The target was a bacterial YdhG-like domain-containing protein, possibly represented here by a single domain, and the binder was a nanobody.

Target sequence: MSTASPTIDEYLAKLPDASRMALRELLETIRATVPGMEERASRGVPFFRYRNRRVVGFGATARHLSFYIMEGEVLRTHAAELHGLDVSSTVIRFSSAKPLSRRLIRTLVLARIAEIDRALERSTSRSMSEKR

Starting nanobody: QVQLVESGGGLVQPGGSLRLSCAASGFLSGYVWMGWYRQAPGKQRELVARFYGGVYTTYADSVKGRFTISGDNAKNTVYLQMNSLKPEDTAVYYCNAMYYSGSRSGQLEDYWGQGTQVTVSS

Predicted structure:
Amino acid sequence: MSTASPTIDEYLAKLPDASRMALRELLETIRATVPGMEERASRGVPFFRYRNRRVVGFGATARHLSFYIMEGEVLRTHAAELHGLDVSSTVIRFSSAKPLSRRLIRTLVLARIAEIDRALERSTSRSMSEKR
Amino acid sequence: QVQLVESGGGLVQPGGSLRLSCAASGFLSGYVWMGWYRQAPGKQRELVARFYGGVYTTYADSVKGRFTISGDNAKNTVYLQMNSLKPEDTAVYYCNAMYYSGSRSGQLEDYWGQGTQVTVSS
Repeated sequence: MSTASPTIDEYLAKLPDASRMALRELLETIRATVPGMEERASRGVPFFRYRNRRVVGFGATARHLSFYIMEGEVLRTHAAELHGLDVSSTVIRFSSAKPLSRRLIRTLVLARIAEIDRALERSTSRSMSEKR
Repeated sequence: QVQLVESGGGLVQPGGSLRLSCAASGFLSGYVWMGWYRQAPGKQRELVARFYGGVYTTYADSVKGRFTISGDNAKNTVYLQMNSLKPEDTAVYYCNAMYYSGSRSGQLEDYWGQGTQVTVSS
């Protein structure tokens, strides 16, 4: 019954209660935003894929919780929505006492989805010839 | 059988307005993200706007501030309000539906309407 690769649920099970509960809420929000994305945790960092591209990820350290957008420009292009948050180039850091709002998470996830769609559209635009 | 039904095109003077609508039907379970593309004679089809379910929209730079996309994902319907129209907006406008089946990893299907002509001339 065991899997050969770790799951996001298995990752969460190893966390202290407060971190596990906070990251489970984040996980459920991501799942509800774009159901059916591929879930990975093979290097100890939970993340999601859409059309073979990384969307977002998350994790816990001893000091904080993290919401990752490792690829693309979303954290830069949405800086106004991130006012007051602890943000660097690829991560938003937060705590179980101050979780990220569901609305913010949905916005960032969908912004990254739109980036992926745009990038894939550009890579095929020459060969598709959307006009006649 | 997927169907996209477009309406609202026509002839308008510069500075005028038009509202396009598109309804999609025939999708099974899954997610449909709808948008508008346009194609002027001799040019490639370009994205005008796409609606990602009420919390996120995208626009081509050339239409920002003039066009507004809105919709109802529960009804798979999208609208494009086009204000302050310019001759450069003259094109065939196509409704597009991107269908993402949650049960099939990595599968995305594009569906297209037949197009509606928008002509902006004095």

The site combined a helical stretch of the target, from R106 to E121, with H78 on another helix, Y50 on a strand, and loop residues V34 to M37, R51 and N52. Numbering runs sequentially along each chain, without an antibody scheme. All structures and binding outcomes were computed from models of the complex, and none was measured.

Each variant was built on the best design so far, called the reference, and compared with it. At first this was the starting nanobody, which could not be placed reliably on the target.

Y56F removed the hydroxyl from a tyrosine in the binder's CDR2 loop that had no assignable contacts. The variant was expected to bind more weakly than the reference. Its placement was also uncertain, so the loss could not be traced to a particular interaction.

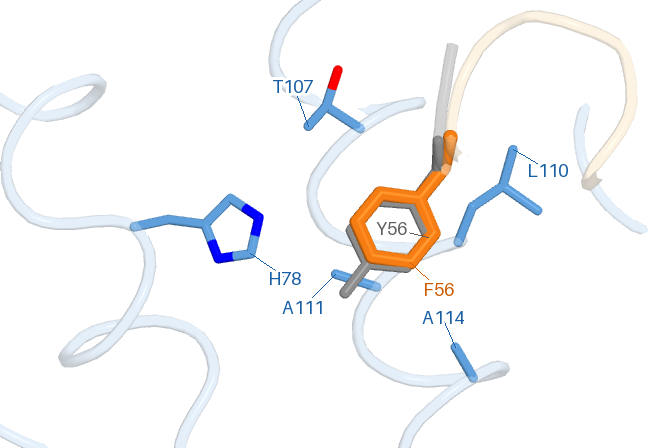
Y56F is shown with target H78, T107, L110, A111 and A114, with the old side chain in gray, the new one in orange and target residues in blue. Throughout, dashed lines are the polar contacts of just the one model drawn; some don't hold up in repeat predictions, and the text doesn't count them.

Y56D replaced the same unplaced tyrosine with a short, negatively charged side chain. Predicted affinity was compromised. No dependable binding orientation emerged to explain why.

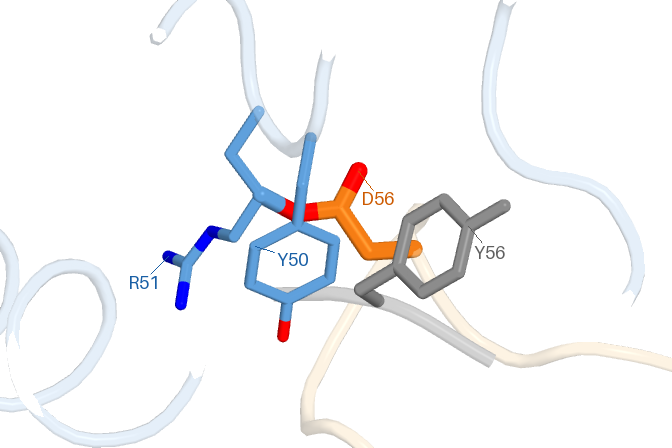
Y56D is shown near target Y50 and R51, with the old binder laid onto the new pose.

R50A cut a CDR2 arginine, with no known partner, back to a methyl group. The prediction was a decline in affinity from the reference. The charge may have mattered, but the complex remained too uncertain to tell.

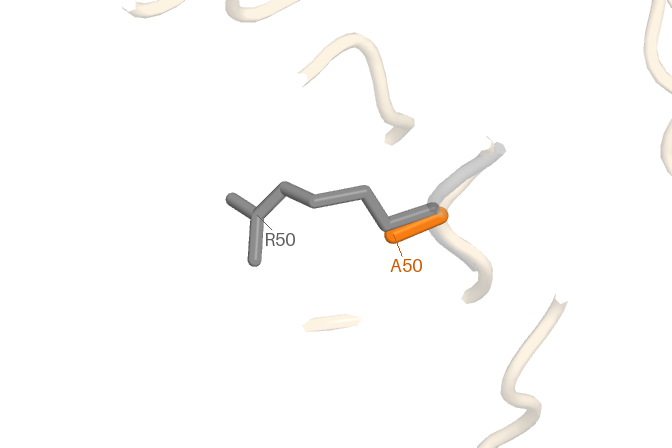
R50A is shown with the old binder laid onto the new pose and no target residue close enough to draw.

Y52E exchanged another CDR2 tyrosine, whose contacts were likewise undefined, for glutamate. Relative to the reference, it weakened the modelled association. An aromatic ring was lost and a charge added together, and no reliable model separated the two effects.

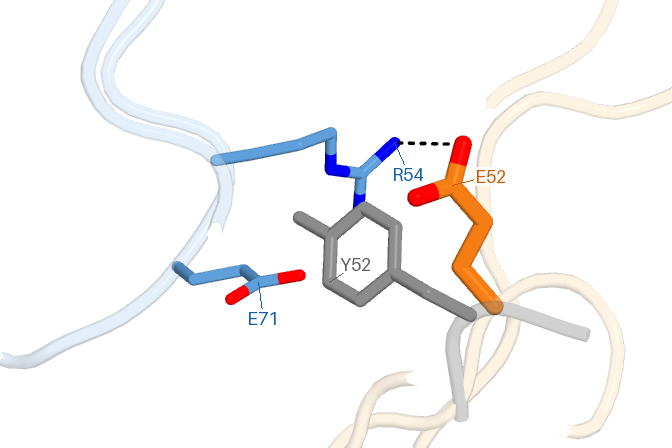
Y52E is shown near target R54 and E71, with the old binder laid onto the new pose.

L108F enlarged a CDR3 leucine that had no established contacts. With it introduced, predicted binding was essentially unchanged. The binder still had no settled position, and the mutation was not kept.

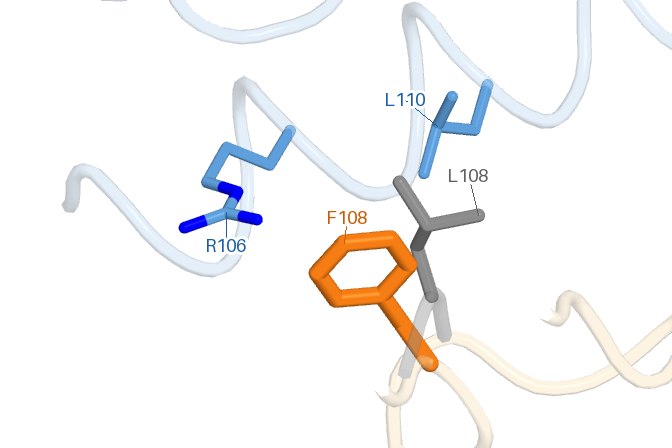
L108F is shown near target R106 and L110, with the old binder laid onto the new pose.

R50A/Y100H/G102I/L108T combined the arginine truncation with three CDR3 mutations, all at positions without defined partners. According to the prediction, the set made the binder worse at holding the target. The complex stayed unresolved. R50A had been unfavorable alone, but the contribution of the others was unknown.

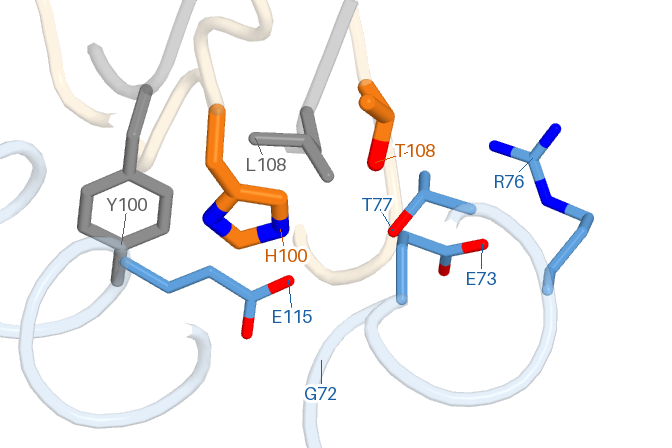
Y100H and L108T are shown with target G72, E73, R76, T77 and E115, with the old binder laid onto the new pose.

Y56A removed the whole ring from binder Y56, still without an identified partner. The variant was expected to bind less tightly than the reference. It gave no trustworthy placement, although three unfavorable replacements now suggested that tyrosine suited this position.

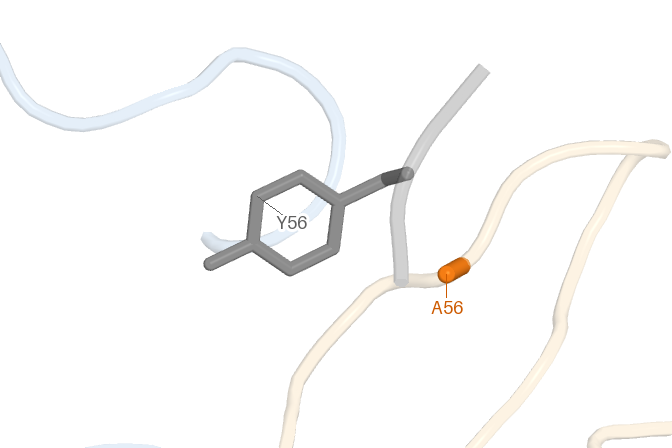
Y56A is shown with the old binder laid onto the new pose and no target residue near enough to draw.

S105P put proline in place of a CDR3 serine with no assignable contacts. Predicted affinity improved, and the variant became the reference. The complex could now be modelled with confidence, though P105 itself only grazed target G36 and E38. Proline restricts the backbone, so it may have helped by holding CDR3 in a useful shape. In this model, the binder's CDR2 lay against the target helix bearing L110 and A114.

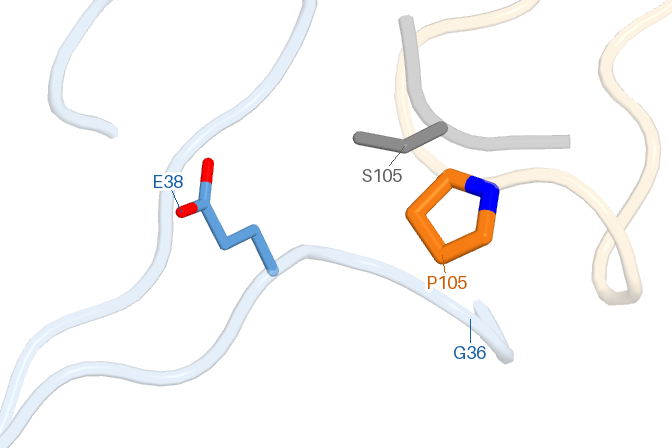
S105P is shown beside target G36 and E38.

Y56W enlarged the binder tyrosine that now rested on target L110, A111 and A114. The prediction was a steep decline in affinity, and the binder lost its defined placement. Alanines leave a shallow surface on a helix where a flat ring can lie close, and the larger indole may not have fitted there. Given the earlier substitutions, neither aromatic character nor smaller size seemed sufficient to replace tyrosine.

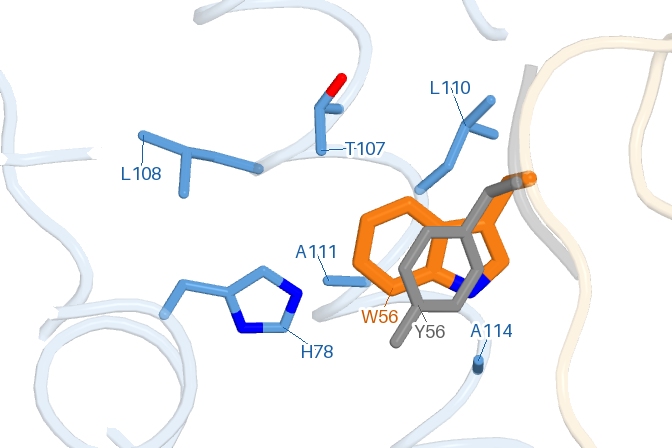
Y56W is shown with target H78, T107, L108, L110, A111 and A114, with the variant laid onto the earlier design's pose.

Y52R replaced a binder tyrosine that lay against target L110, I113 and A114 and hydrogen-bonded to D117. Relative to the reference, it greatly weakened the modelled association, leaving no reliable orientation. Arginine could in principle pair with D117, but it probably covered the hydrophobic patch poorly. That reading also fitted the earlier result with glutamate.

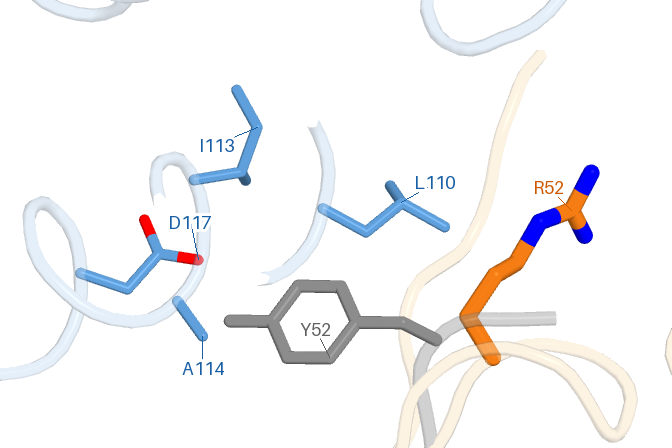
Y52R is shown with target L110, I113, A114 and D117, with the variant laid onto the earlier design's pose.

R50Y changed the binder arginine that formed a salt bridge with target E121. With tyrosine introduced, predicted binding was weakened and the placement became uncertain. Neither tyrosine nor the earlier alanine carries a positive charge, which suggested that charge pairing with this acidic part of the helix was useful.

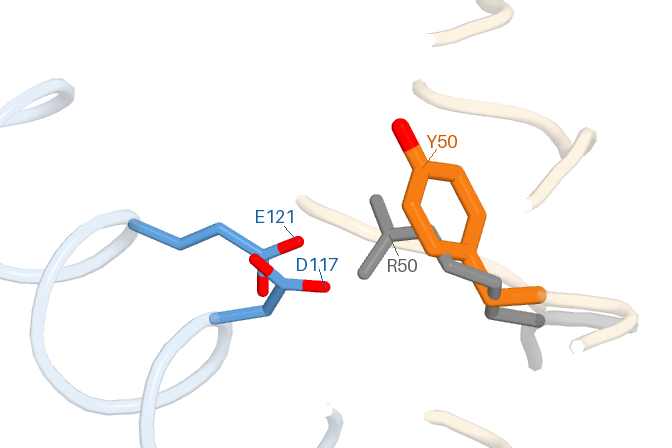
R50Y is shown beside target D117 and E121.

Y31E/V55F/Y56L/L108P altered all three binding loops. In the reference, binder Y31 touched target P35, V55 touched L110, Y56 covered L110, A111 and A114, and L108 leaned on R51. According to the prediction, the set made the binder much worse at holding the target. No dependable complex remained. Losing Y56 was a plausible cause, but the new charge, extra bulk or backbone restriction elsewhere could also have contributed.

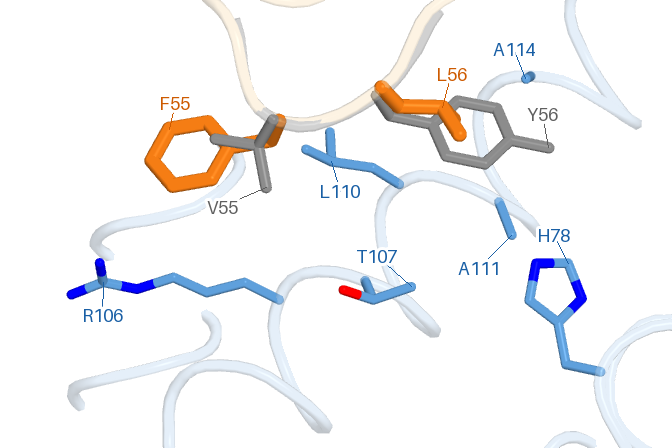
Y56L and V55F are shown with target H78, R106, T107, L110, A111 and A114.

G102R gave a long, charged side chain to a CDR3 glycine that only brushed target P35 and G36. The variant was expected to bind far more tightly, and it became the reference, with S105P retained. R102 made no persistent contact with the target, but the binder shifted. Its V32 settled against target V34 and Y50, and its W33 gained a hydrogen bond to D117. Meanwhile, binder Y31 left target P35, and binder Y37 lost its packing and hydrogen bond with E121. The benefit was probably indirect, perhaps through a change in loop shape, since the arginine's own contacts did not explain it.

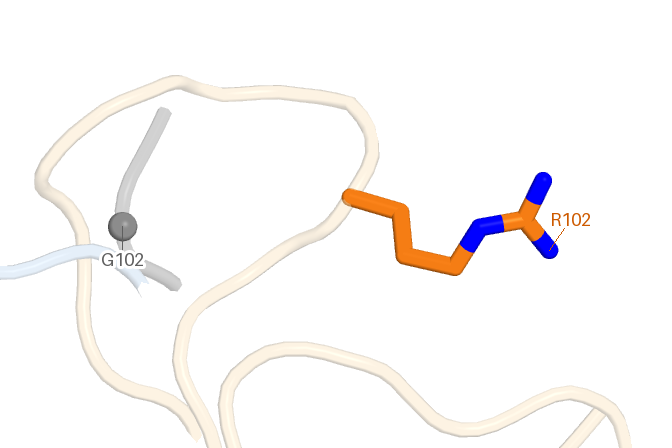
G102R is shown with the old binder laid onto the new pose and no target residue within drawing range.

G53K added a lysine at a CDR2 glycine that lightly touched target L110. Predicted affinity was severely compromised, and the binder could no longer be placed reliably. There may have been no room for a long, charged side chain, or the loop may have needed a backbone conformation that glycine adopts easily.

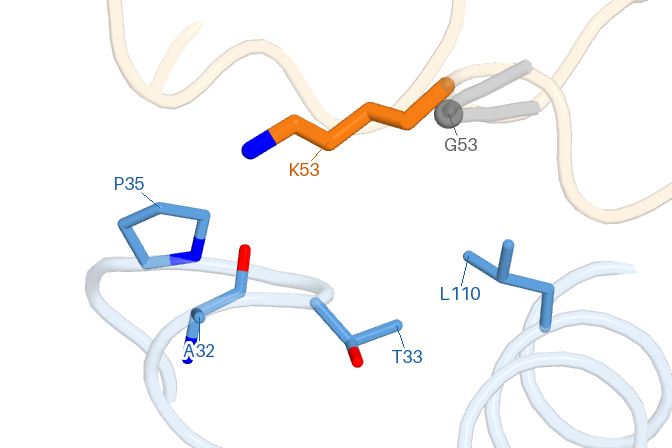
G53K is shown with target A32, T33, P35 and L110, with the variant laid onto the earlier design's pose.

Y52V put a small hydrophobic residue in place of the binder tyrosine that contacted target L110, I113 and A114 and hydrogen-bonded to D117. The prediction was a large decline in affinity, with no well-defined complex. Hydrophobicity alone was apparently not enough. Together with glutamate and arginine, valine suggested that this position needed both a broad nonpolar face and a polar tip reaching D117.

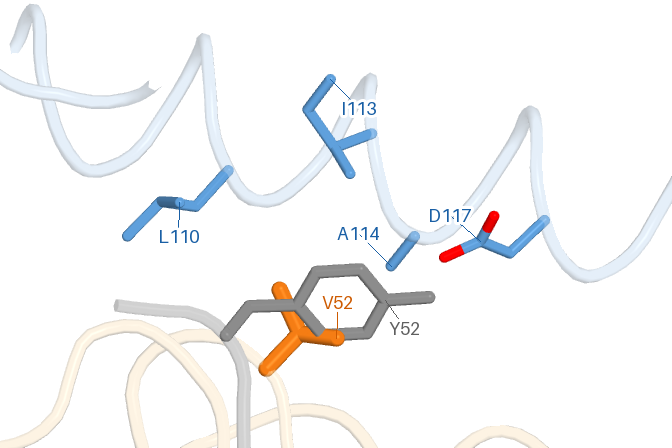
Y52V is shown beside target L110, I113, A114 and D117.

W33A/V55I/Y100L/L108V changed four contacting binder residues. W33 had hydrogen-bonded to target D117, V55 had rested on R106 and L110, Y100 on G36 and M37, and L108 on Y50 and R51. Relative to the reference, the set greatly strengthened the modelled association, and all four mutations were carried forward.

A33 had no lasting target contact, while I55 and V108 kept their predecessors' partners. L100 retained target G36 and M37 and also reached V34 and Y50, though binder V32 lost its contact with V34. Binder Y52 now packed against D117 as well, and Y56 gained packing and a hydrogen bond with target H78. Smaller side chains at three positions may have let the surfaces fit together better, but no single mutation could be credited.

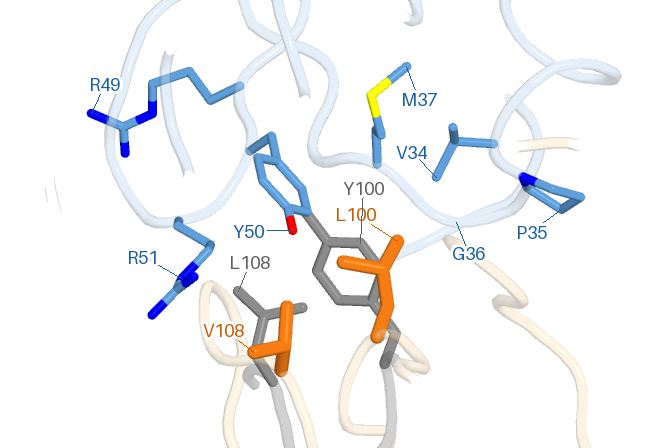
Y100L and L108V are shown with target V34, P35, G36, M37, R49, Y50 and R51.

Y56K replaced the binder tyrosine that now hydrogen-bonded to target H78 and lay against H78, T107, L110, A111 and A114. With lysine introduced, predicted binding was weakened, so the reference stood. K56 touched only A114. A flexible, charged chain probably could not reproduce the ring's broad coverage, and the hydrogen bond was gone too.

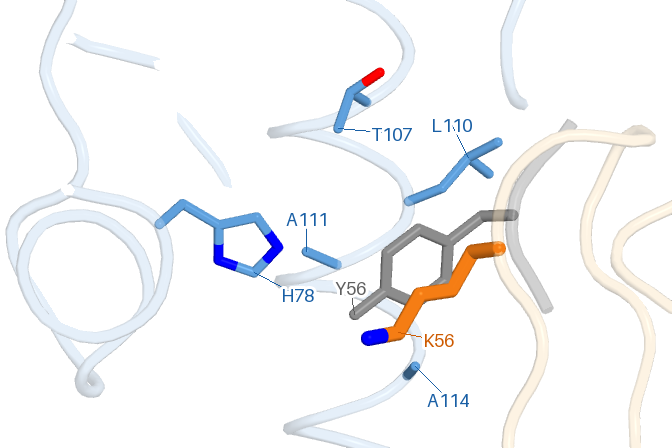
Y56K is shown beside target H78, T107, L110, A111 and A114.

The best design overall carried W33A/V55I/Y100L/G102R/S105P/L108V. It had a confidently modelled interface and was predicted to bind far better than the starting nanobody.

Final nanobody: QVQLVESGGGLVQPGGSLRLSCAASGFLSGYVAMGWYRQAPGKQRELVARFYGGIYTTYADSVKGRFTISGDNAKNTVYLQMNSLKPEDTAVYYCNAMYLSRSRPGQVEDYWGQGTQVTVSS

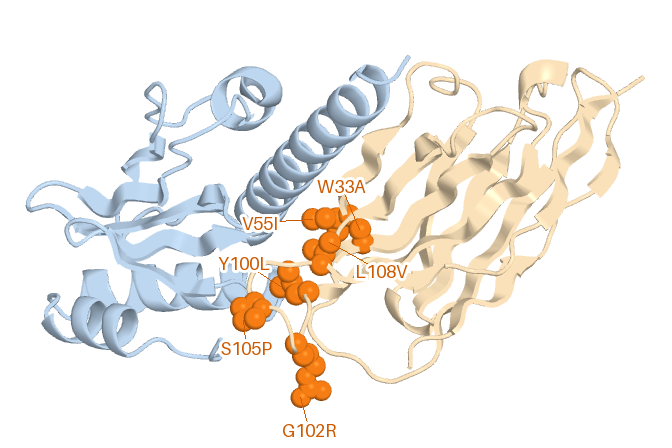
The final complex is shown with the target in pale blue, the binder in pale orange and side chains that differ from the start as orange spheres.

Against this target, the predictions favored two CDR2 tyrosines lying on the helix, each pairing nonpolar contact with a hydrogen bond. Binder Y52 covered target L110, I113 and A114 and bonded to D117, while Y56 covered T107, L110, A111 and A114 and bonded to H78. They also favored a positive side chain at binder position 50, where arginine ended up bridging to both D117 and E121.

Around that core, the favored design used modest aliphatic side chains: I55 against target R106 and L110, L100 against V34, G36, M37 and Y50, V108 against Y50 and R51, and V32 against Y50. None of these was tested alone. Proline at binder position 105 and arginine at 102 were each favored despite little or no direct contact, possibly for their effect on CDR3 shape. The predictions argued against replacing either tyrosine, even with another aromatic residue at 56, against removing the charge at 50, and against putting a long, charged side chain in place of G53.